The target is a histidine kinase from Rhodobacterales, or possibly just one domain of it. Its binding site is mostly helical, combining nonpolar patches around Val58 and Ile119 with charged residues such as Glu54, Arg55, Arg103 and Asp121.

Target sequence: MLVRDILSTKQIGKIISVATTDKISAAAELLSEMRIGAVIVRDAGNEIDGILSERDIVRALGRSGSGCLTDLVSALMTSNVKSCAPTDTTQQVMQMMSDGRFRHMPVMEDGKLVGVISIGDVVAARIKEVQFENDSMAEMLAGNI

The starting design is a 93-residue minibinder that lays two helices across this site: SYEEIERLVRRLVRENFRLMRDVLRELPDGPDSLLDLIFRLFMNMLQNIMRGFGGDDEISEETFEELLNDPELDFDEEEKEQLRSLFRRYRRR

Folding the sequences together gives this model.
Amino acid sequence: MLVRDILSTKQIGKIISVATTDKISAAAELLSEMRIGAVIVRDAGNEIDGILSERDIVRALGRSGSGCLTDLVSALMTSNVKSCAPTDTTQQVMQMMSDGRFRHMPVMEDGKLVGVISIGDVVAARIKEVQFENDSMAEMLAGNI
Amino acid sequence: SYEEIERLVRRLVRENFRLMRDVLRELPDGPDSLLDLIFRLFMNMLQNIMRGFGGDDEISEETFEELLNDPELDFDEEEKEQLRSLFRRYRRR
Repeated sequence: MLVRDILSTKQIGKIISVATTDKISAAAELLSEMRIGAVIVRDAGNEIDGILSERDIVRALGRSGSGCLTDLVSALMTSNVKSCAPTDTTQQVMQMMSDGRFRHMPVMEDGKLVGVISIGDVVAARIKEVQFENDSMAEMLAGNI
Repeated sequence: SYEEIERLVRRLVRENFRLMRDVLRELPDGPDSLLDLIFRLFMNMLQNIMRGFGGDDEISEETFEELLNDPELDFDEEEKEQLRSLFRRYRRR
């Protein structure tokens, strides 16, 4: 299974994003409303300036209380985000996220941002792959050869 | 393999609970509205990690209790009760 296959099943329409100058409270609301773990940060003219996750916001709330909610997204975002391609396999991406201890990757194709994939997306896809392989093996052993 | 996926998911869940523990220790007397926001974000993170295991709905109280009692986590009983209280409010909306 490829990253492209996950994108085709999870998203229709526009990539959810915020500007570097938006407040963290706006990002938190958007994450909650859309039930997503991270948003792309980008200003007009840029494909991507960074990524901001729920984990980042929760950590900031713990350190600073509600006072951080009026800070700018640029103050908390991660700027140097590893990306993947639509042609990468789910197994490759799972390994990259596990080894690098990050939970979201922008998906880039020909210099354009085409989506975002989360560790949750990859885990769900990998579970389905393992279940499909087991069912196919069981059918072959049951005499469907 | 399924075992590799399960180990990764267990690690991610523990990381989420440890973050939540650290936040609660930094904000022991935080206002309920702030704690409820934090807990909503925390539950969204858990749901996103666990949805591939056939859980298509909200995390049940039984599942939450099992995760909370993971022996690798070092919550004291007061912290566990605080998390149970937050979960009950979250589930009631």

Everything said here about structures and binding comes from computational prediction, not measurement. Each variant is built on and compared with the template, the best design so far. Mutations are always in the binder, and the residues they touch are the target's.

What happens with leucine 12 to tyrosine, leucine 41 to alanine, asparagine 44 to serine and phenylalanine 53 to tyrosine? The originals touch Arg103, Val58, Glu54 and Ile127, respectively. Predicted binding is far weaker, and no reliable pose emerges. Crowding at position 12 and lost packing at 41 and 44 could both contribute.

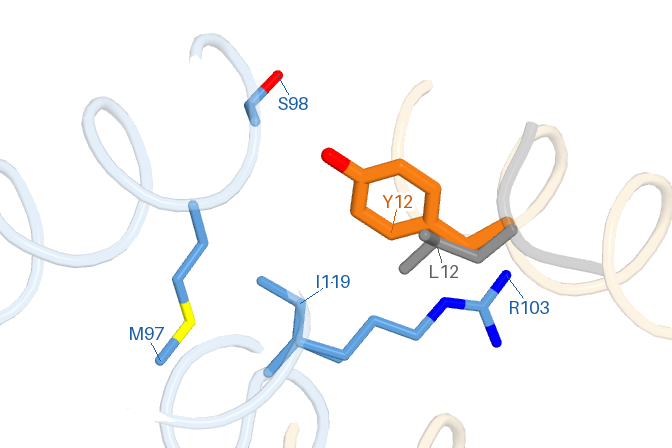
Leucine 12 to tyrosine on the template's pose, with the old side chain gray, the new one orange, and target residues including Arg103 and Ile119 blue. Each close-up shows one of several predicted models, with close polar atoms joined by dashes; the text follows the consensus of the predictions, so the two can differ.

How about arginine 40 to lysine and asparagine 48 to threonine, both in the second helix? The arginine hydrogen-bonds to Ser32, while the asparagine grazes the loop around Gly37. The pair is predicted to be strongly deleterious. Lysine keeps the bond and threonine still touches lightly, so the contacts hardly explain the drop, although the binder's Leu27 leaves Gly62.

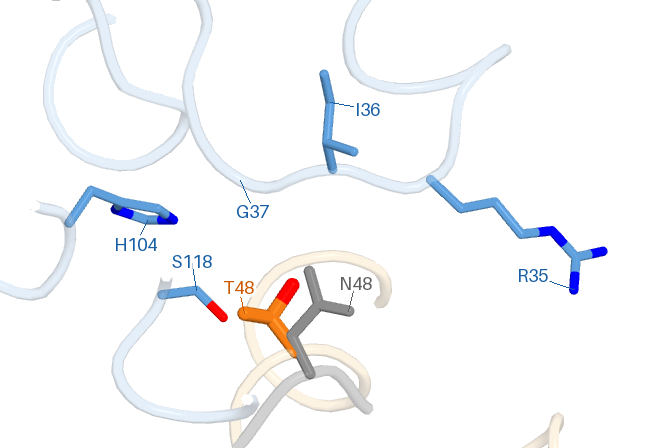
Asparagine 48 to threonine, near the target's Gly37 and Ser118.

What do arginine 11 to histidine and arginine 51 to glutamate do? The first arginine hydrogen-bonds to the Ser98 backbone, and the second forms a salt bridge with Asp121. Predicted binding is about unchanged. Both interactions disappear, suggesting that neither is essential.

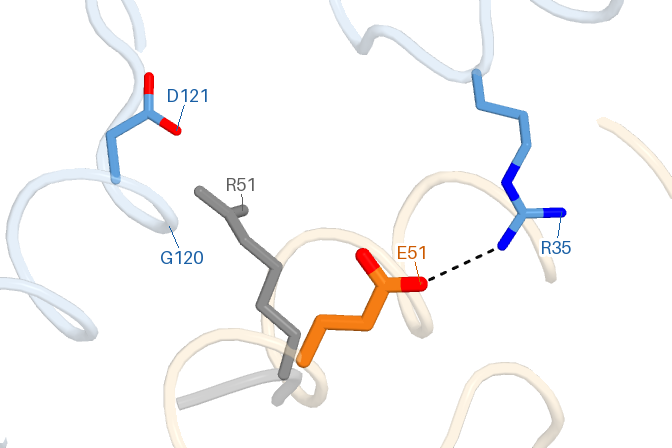
Arginine 51 to glutamate, near the target's Arg35 and Asp121.

What follows from glutamate 26 to arginine and isoleucine 49 to leucine? The glutamate ends the first helix against Gly62, and the isoleucine brushes Arg103 and Val123. This variant is predicted to be beneficial, and both mutations enter the template. The new side chains make much the same contacts, leaving the reason unclear.

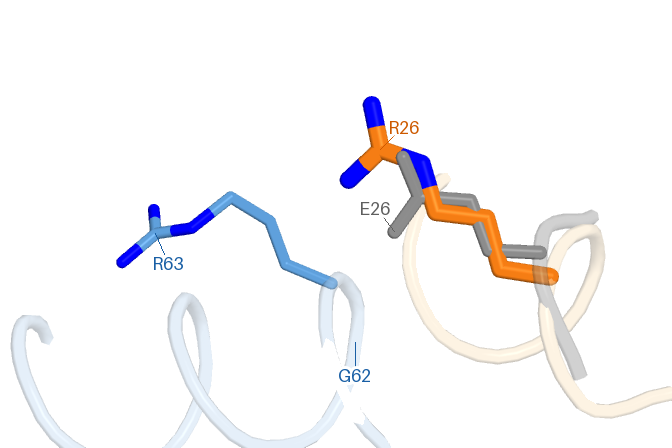
Glutamate 26 to arginine, beside the target's Gly62 and Arg63.

How does the second helix respond to isoleucine 38 to tryptophan, asparagine 44 to tyrosine, asparagine 48 to methionine and leucine 49 to lysine? Position 38 rests on Val58 and Leu61, 44 bonds to Ile36 and Glu54, and the others touch lightly. Predicted binding is much weaker, with no dependable pose. Added bulk and a charge near nonpolar Ile119 are plausible causes.

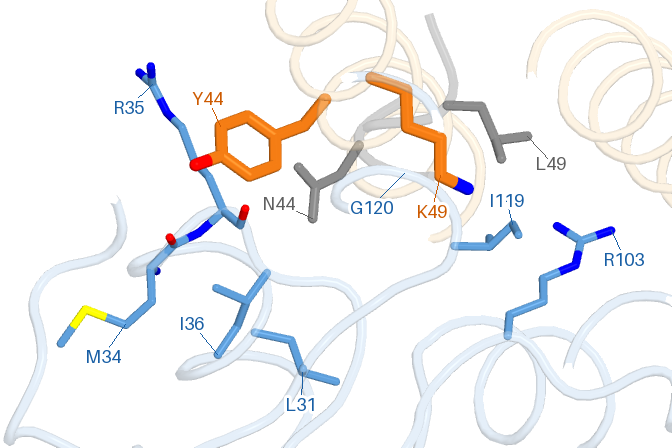
Asparagine 44 to tyrosine and leucine 49 to lysine on the template's pose, near the target's Arg35 and Ile119.

What about arginine 26 to valine with arginine 40 to lysine? These arginines lie against Gly62 and skim Ser32, respectively. The combination is predicted to be strongly deleterious, and the binder cannot be placed with confidence. Valine suits helices poorly, but this lysine has now appeared in two poor variants, so either may be responsible.

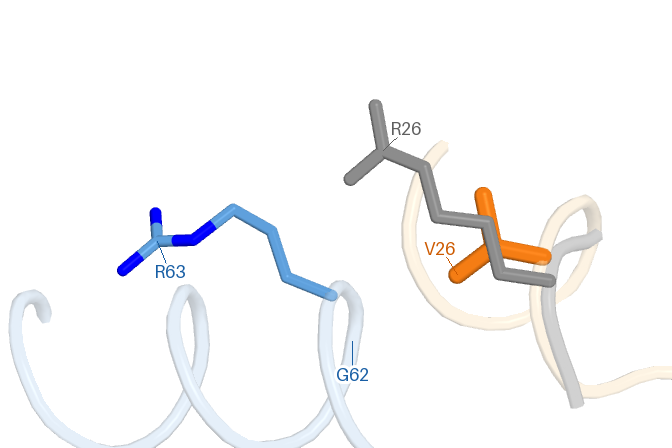
Arginine 26 to valine on the template's pose, beside the target's Gly62 and Arg63.

What comes of leucine 12 to methionine, glutamate 15 to leucine, methionine 45 to leucine and glycine 52 to leucine? The first two engage Arg103, the methionine lies on Glu54 and Arg55, and the glycine grazes Ile127. Predicted binding becomes far weaker, and the pose is uncertain. Losing the glutamate's salt bridge to Arg103 is one possible cause.

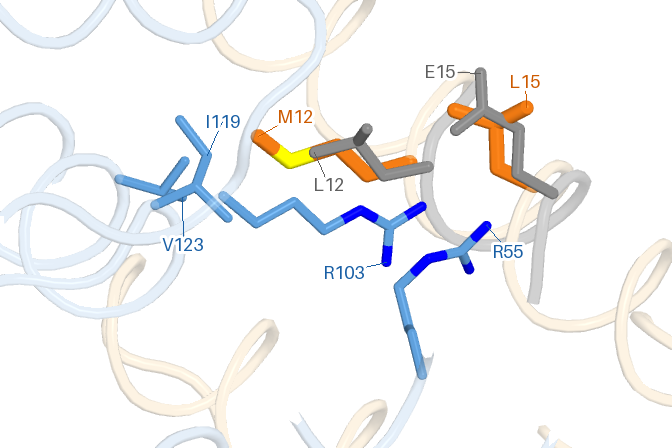
Leucine 12 to methionine and glutamate 15 to leucine on the template's pose, near the target's Arg103.

How does a variant fare with glutamate 15 to arginine, leucine 34 to serine, arginine 40 to glutamate and asparagine 44 to valine? In order, the originals meet Arg103, Ser66, Ser32 and Glu54. The set is predicted to be highly deleterious, yielding no convincing complex. The new arginine may repel Arg103, and valine cannot supply asparagine's side-chain hydrogen bonds.

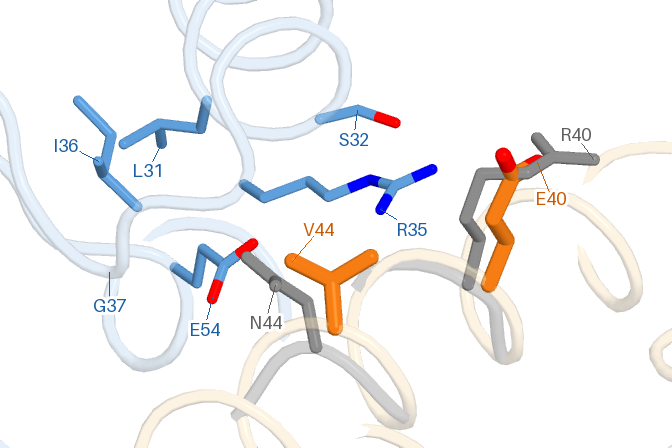
Asparagine 44 to valine and arginine 40 to glutamate on the template's pose, near the target's Ser32 and Glu54.

And glutamate 15 to glutamine, leucine 41 to lysine, methionine 45 to lysine and phenylalanine 53 to isoleucine? The glutamate pairs with Arg103, the middle two cover Glu54, and the ring touches Ile127. Predicted binding is much weaker, without a settled pose. Lysines may sit badly beside nonpolar Val58 and positive Arg55, and glutamine forfeits the salt bridge.

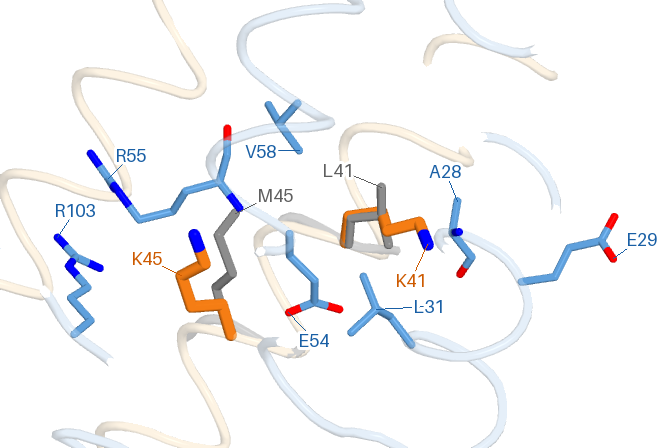
Methionine 45 and leucine 41 to lysine on the template's pose, near the target's Glu54, Arg55 and Val58.

What is the effect of leucine 8 to aspartate, leucine 37 to phenylalanine, isoleucine 38 to histidine and asparagine 48 to glycine? Position 8 sits on Met94 and 38 on Val58 and Leu61, while the others make glancing contact. The effect is predicted to be strongly deleterious, with no trustworthy pose. Polar groups probably suit those greasy patches poorly, and glycine may loosen the helix.

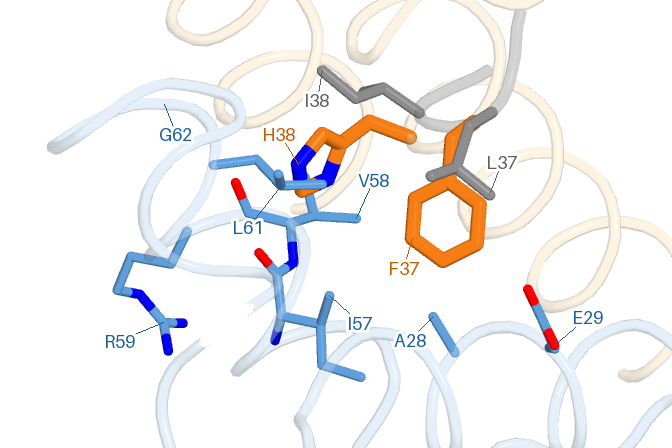
Isoleucine 38 to histidine and leucine 37 to phenylalanine on the template's pose, near the target's Val58 and Leu61.

Where do leucine 19 to aspartate, arginine 40 to serine, asparagine 44 to glutamate and glycine 52 to methionine lead? The leucine spans Arg55, Val58 and Arg59, the asparagine bonds to Ile36 and Glu54, and the others scarcely reach the target. Predicted binding ends up far weaker. Aspartate gains a salt bridge to Arg55 and methionine reaches Val123, but glutamate loses both hydrogen bonds and may be repelled by Glu54.

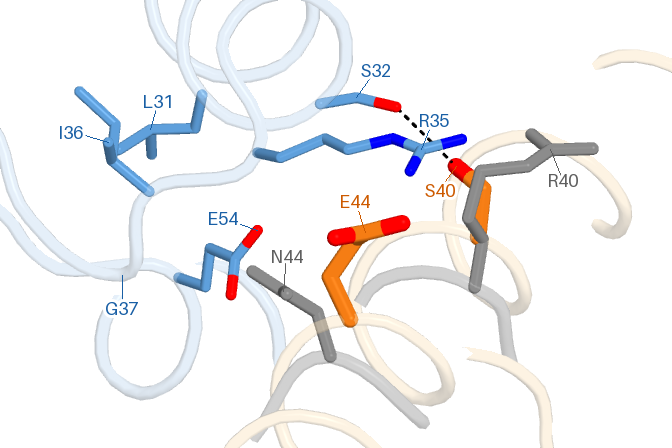
Asparagine 44 to glutamate and arginine 40 to serine, near the target's Ser32, Arg35 and Glu54.

What changes with glutamate 4 to tyrosine, leucine 19 to isoleucine, valine 23 to alanine and phenylalanine 53 to tryptophan? The glutamate has no lasting contact, the middle two touch Val58, and the ring meets Ile127. The variant is predicted to be neutral, so the template stays. Isoleucine and tryptophan preserve the packing, while tyrosine's new contacts with Met94 and Ser98 may offset alanine's looser fit.

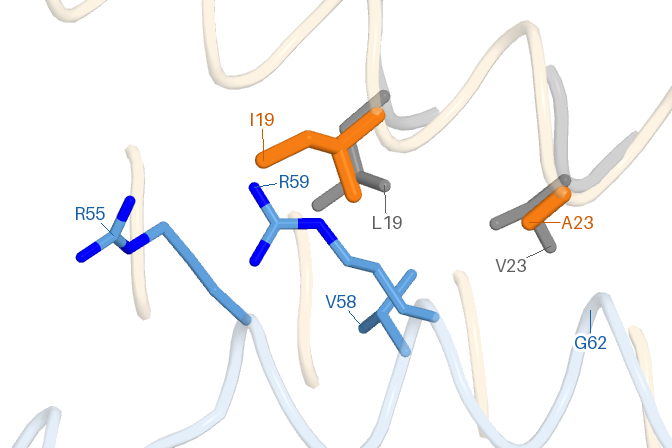
Leucine 19 to isoleucine and valine 23 to alanine, near the target's Arg55, Val58 and Gly62.

How do methionine 45 to histidine and phenylalanine 53 to leucine play out? The methionine lies across Glu54 and Arg55, the phenylalanine against Ile127. Predicted binding is far weaker. Histidine adds hydrogen bonds to Glu54 and Arg103, but the binder's Leu12 loses its Arg103 bond and Ile119 packing, and the new leucine only grazes Ile127. The added bonds may come at their neighbors' expense.

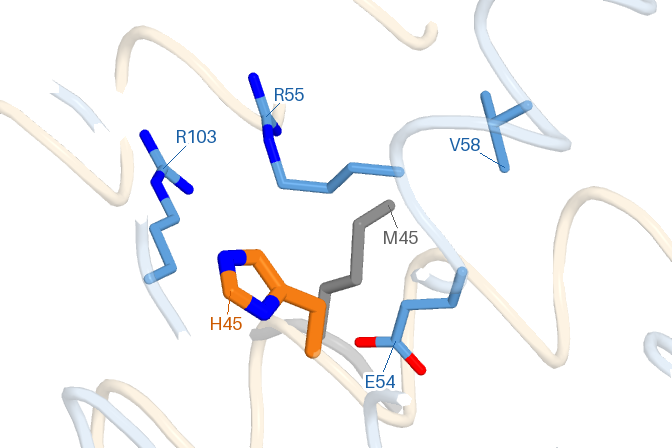
Methionine 45 to histidine, among the target's Glu54, Arg55 and Arg103.

What results from asparagine 16 to phenylalanine, arginine 26 to glutamate, leucine 27 to lysine and phenylalanine 53 to leucine? The asparagine bonds to Arg55 and Arg103, and the others lie by Gly62, Gly65 and Ile127. Predicted binding stays about level. Position 16 loses its bonds, lysine makes no lasting contact and leucine keeps Ile127. Glutamate's new bond to the Arg63 backbone may help compensate.

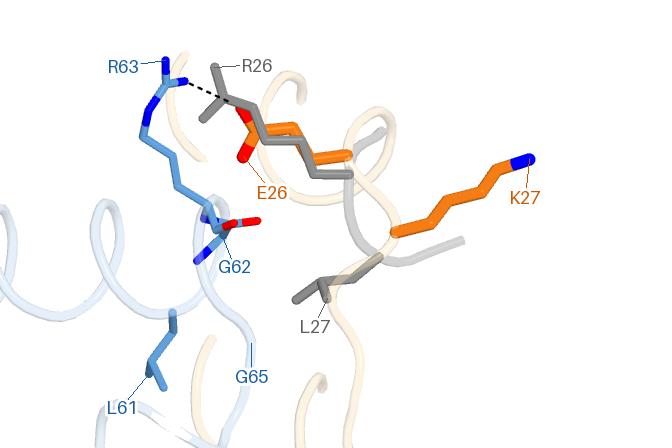
Arginine 26 to glutamate and leucine 27 to lysine, near the target's Gly62 and Arg63.

What of isoleucine 38 to histidine with asparagine 48 to glutamate? The isoleucine nestles against Val58 and Leu61, and the asparagine skims Gly37 and Gly120. Together they are predicted to be strongly deleterious, leaving the pose unresolved. Histidine may mismatch the nonpolar patch, and glutamate could bring negative charge too near Asp121.

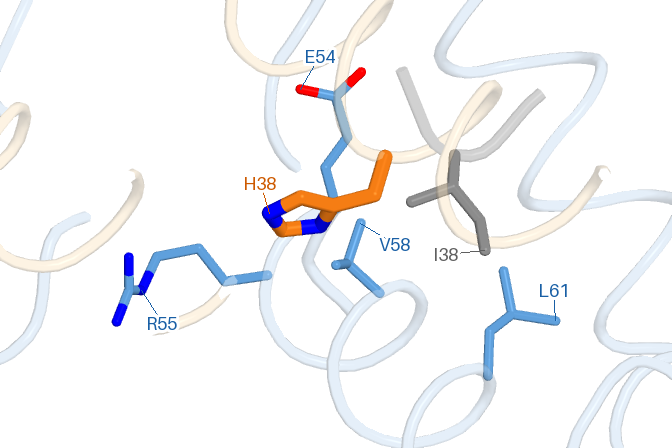
Isoleucine 38 to histidine on the template's pose, near the target's Val58 and Leu61.

What happens with leucine 19 to aspartate, glycine 30 to glutamate, leucine 41 to phenylalanine and asparagine 44 to histidine? Both leucines touch Val58, the glycine has no regular partner, and the asparagine bonds to Ile36 and Glu54. Predicted binding is stronger, and all four mutations join the template.

Aspartate forms a salt bridge with Arg55, and glutamate hydrogen-bonds to Ser66. Phenylalanine keeps Glu54 and Val58 while extending to Ala28, Leu31 and Ser32. Histidine bonds to Glu54 and the Arg35 backbone. Broader packing and well-matched polar groups probably help, though no mutation can be singled out. The same aspartate appeared earlier in a much poorer variant, so its company matters.

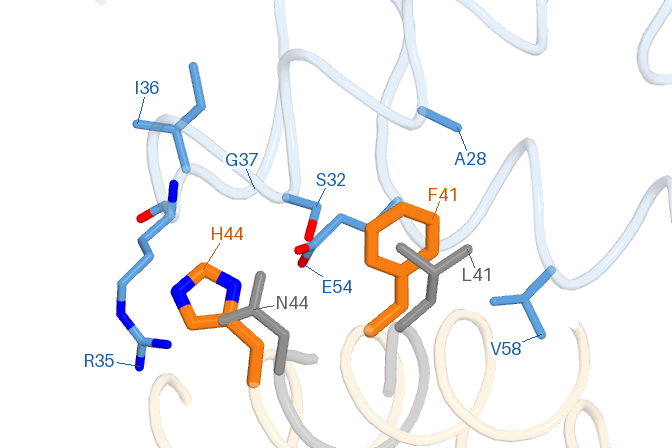
Leucine 41 to phenylalanine and asparagine 44 to histidine, near the target's Ala28, Arg35 and Glu54.

How does this template take leucine 12 to methionine, methionine 45 to serine, phenylalanine 53 to leucine and leucine 73 to valine? The first three touch Arg103, Glu54 and Ile127, respectively, and the fourth has no stable contact. The set is predicted to be neutral and is not kept. Positions 12 and 53 hold their contacts. Serine gives up packing, perhaps balanced by the binder's Leu49 settling onto Ile119.

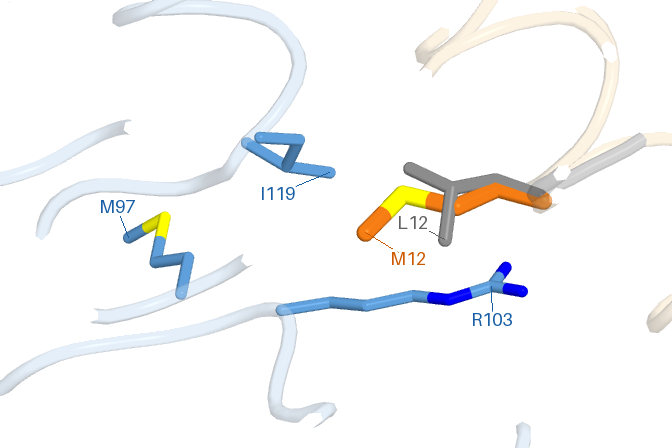
Leucine 12 to methionine, near the target's Arg103 and Ile119.

What do asparagine 48 to aspartate and phenylalanine 53 to leucine bring? The asparagine now hydrogen-bonds to Ser118, and the ring still meets Ile127. Predicted binding is weaker. Both contacts survive, and aspartate adds a bond to the Gly120 backbone, but it sits close to Asp121. Repulsion is a reasonable suspect, since the same leucine appears in two neutral variants.

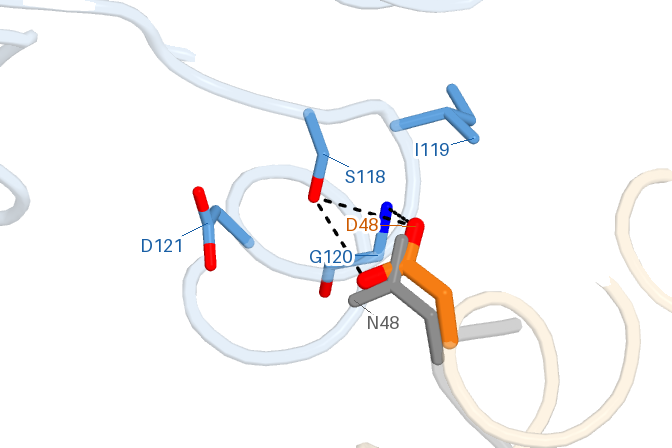
Asparagine 48 to aspartate, near the target's Ser118, Gly120 and Asp121.

How about aspartate 19 to asparagine, arginine 26 to aspartate, glutamate 30 to alanine and arginine 40 to leucine? The first three engage Arg55, the Ser64 backbone and Ser66, while the fourth brushes Ser32. This variant is predicted to be strongly deleterious. All three polar links vanish, which probably explains the loss, while the contact at position 40 changes little.

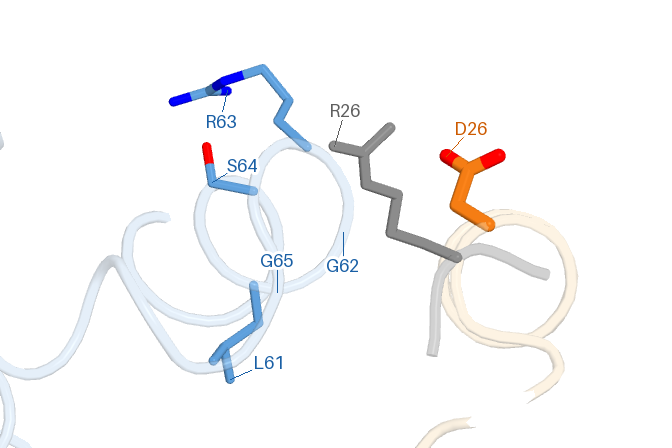
Arginine 26 to aspartate, near the target's Gly62, Ser64 and Gly65.

The best design overall differs from the start by carrying Asp19, Arg26, Glu30, Phe41, His44 and Leu49: SYEEIERLVRRLVRENFRDMRDVLRRLPDEPDSLLDLIFRFFMHMLQNLMRGFGGDDEISEETFEELLNDPELDFDEEEKEQLRSLFRRYRRR

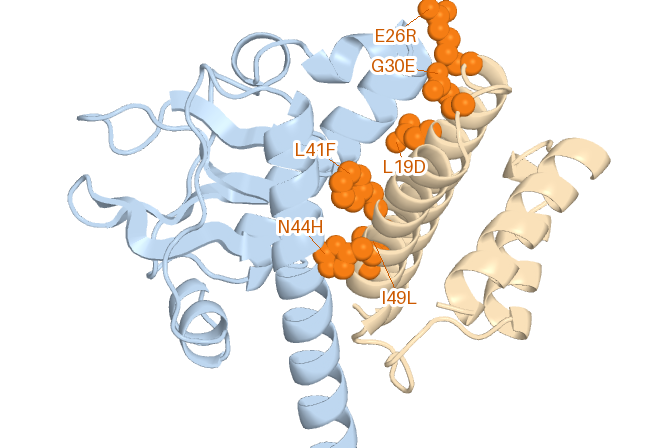
The final complex, with the target pale blue, the binder pale orange and the mutated side chains as orange spheres.

So what does this target want? Along the binder's first helix, the predictions favor nonpolar side chains at 5, 8, 9 and 12 against the target's Met94, Ile119, Val123 and Ile127, followed by acids at 15 and 19 facing its Arg103 and Arg55. Around the helix's end, they favor hydrogen-bonding side chains at 26 and 30 that can reach the target's Arg63 to Ser66 stretch.

On the second helix, they favor an aliphatic residue at 38, a large nonpolar ring at 41, a hydrogen-bond donor at 44 for the target's Glu54, and asparagine at 48. Binder positions 11, 51 and 53 appear more forgiving.

The predictions argue against removing the acid at 15, placing acids at 44 or 48 near the target's own, and putting polar groups at 8, 38 or 41. Because every variant combines mutations, these preferences are inferences, and extra hydrogen bonds alone do not guarantee stronger predicted binding.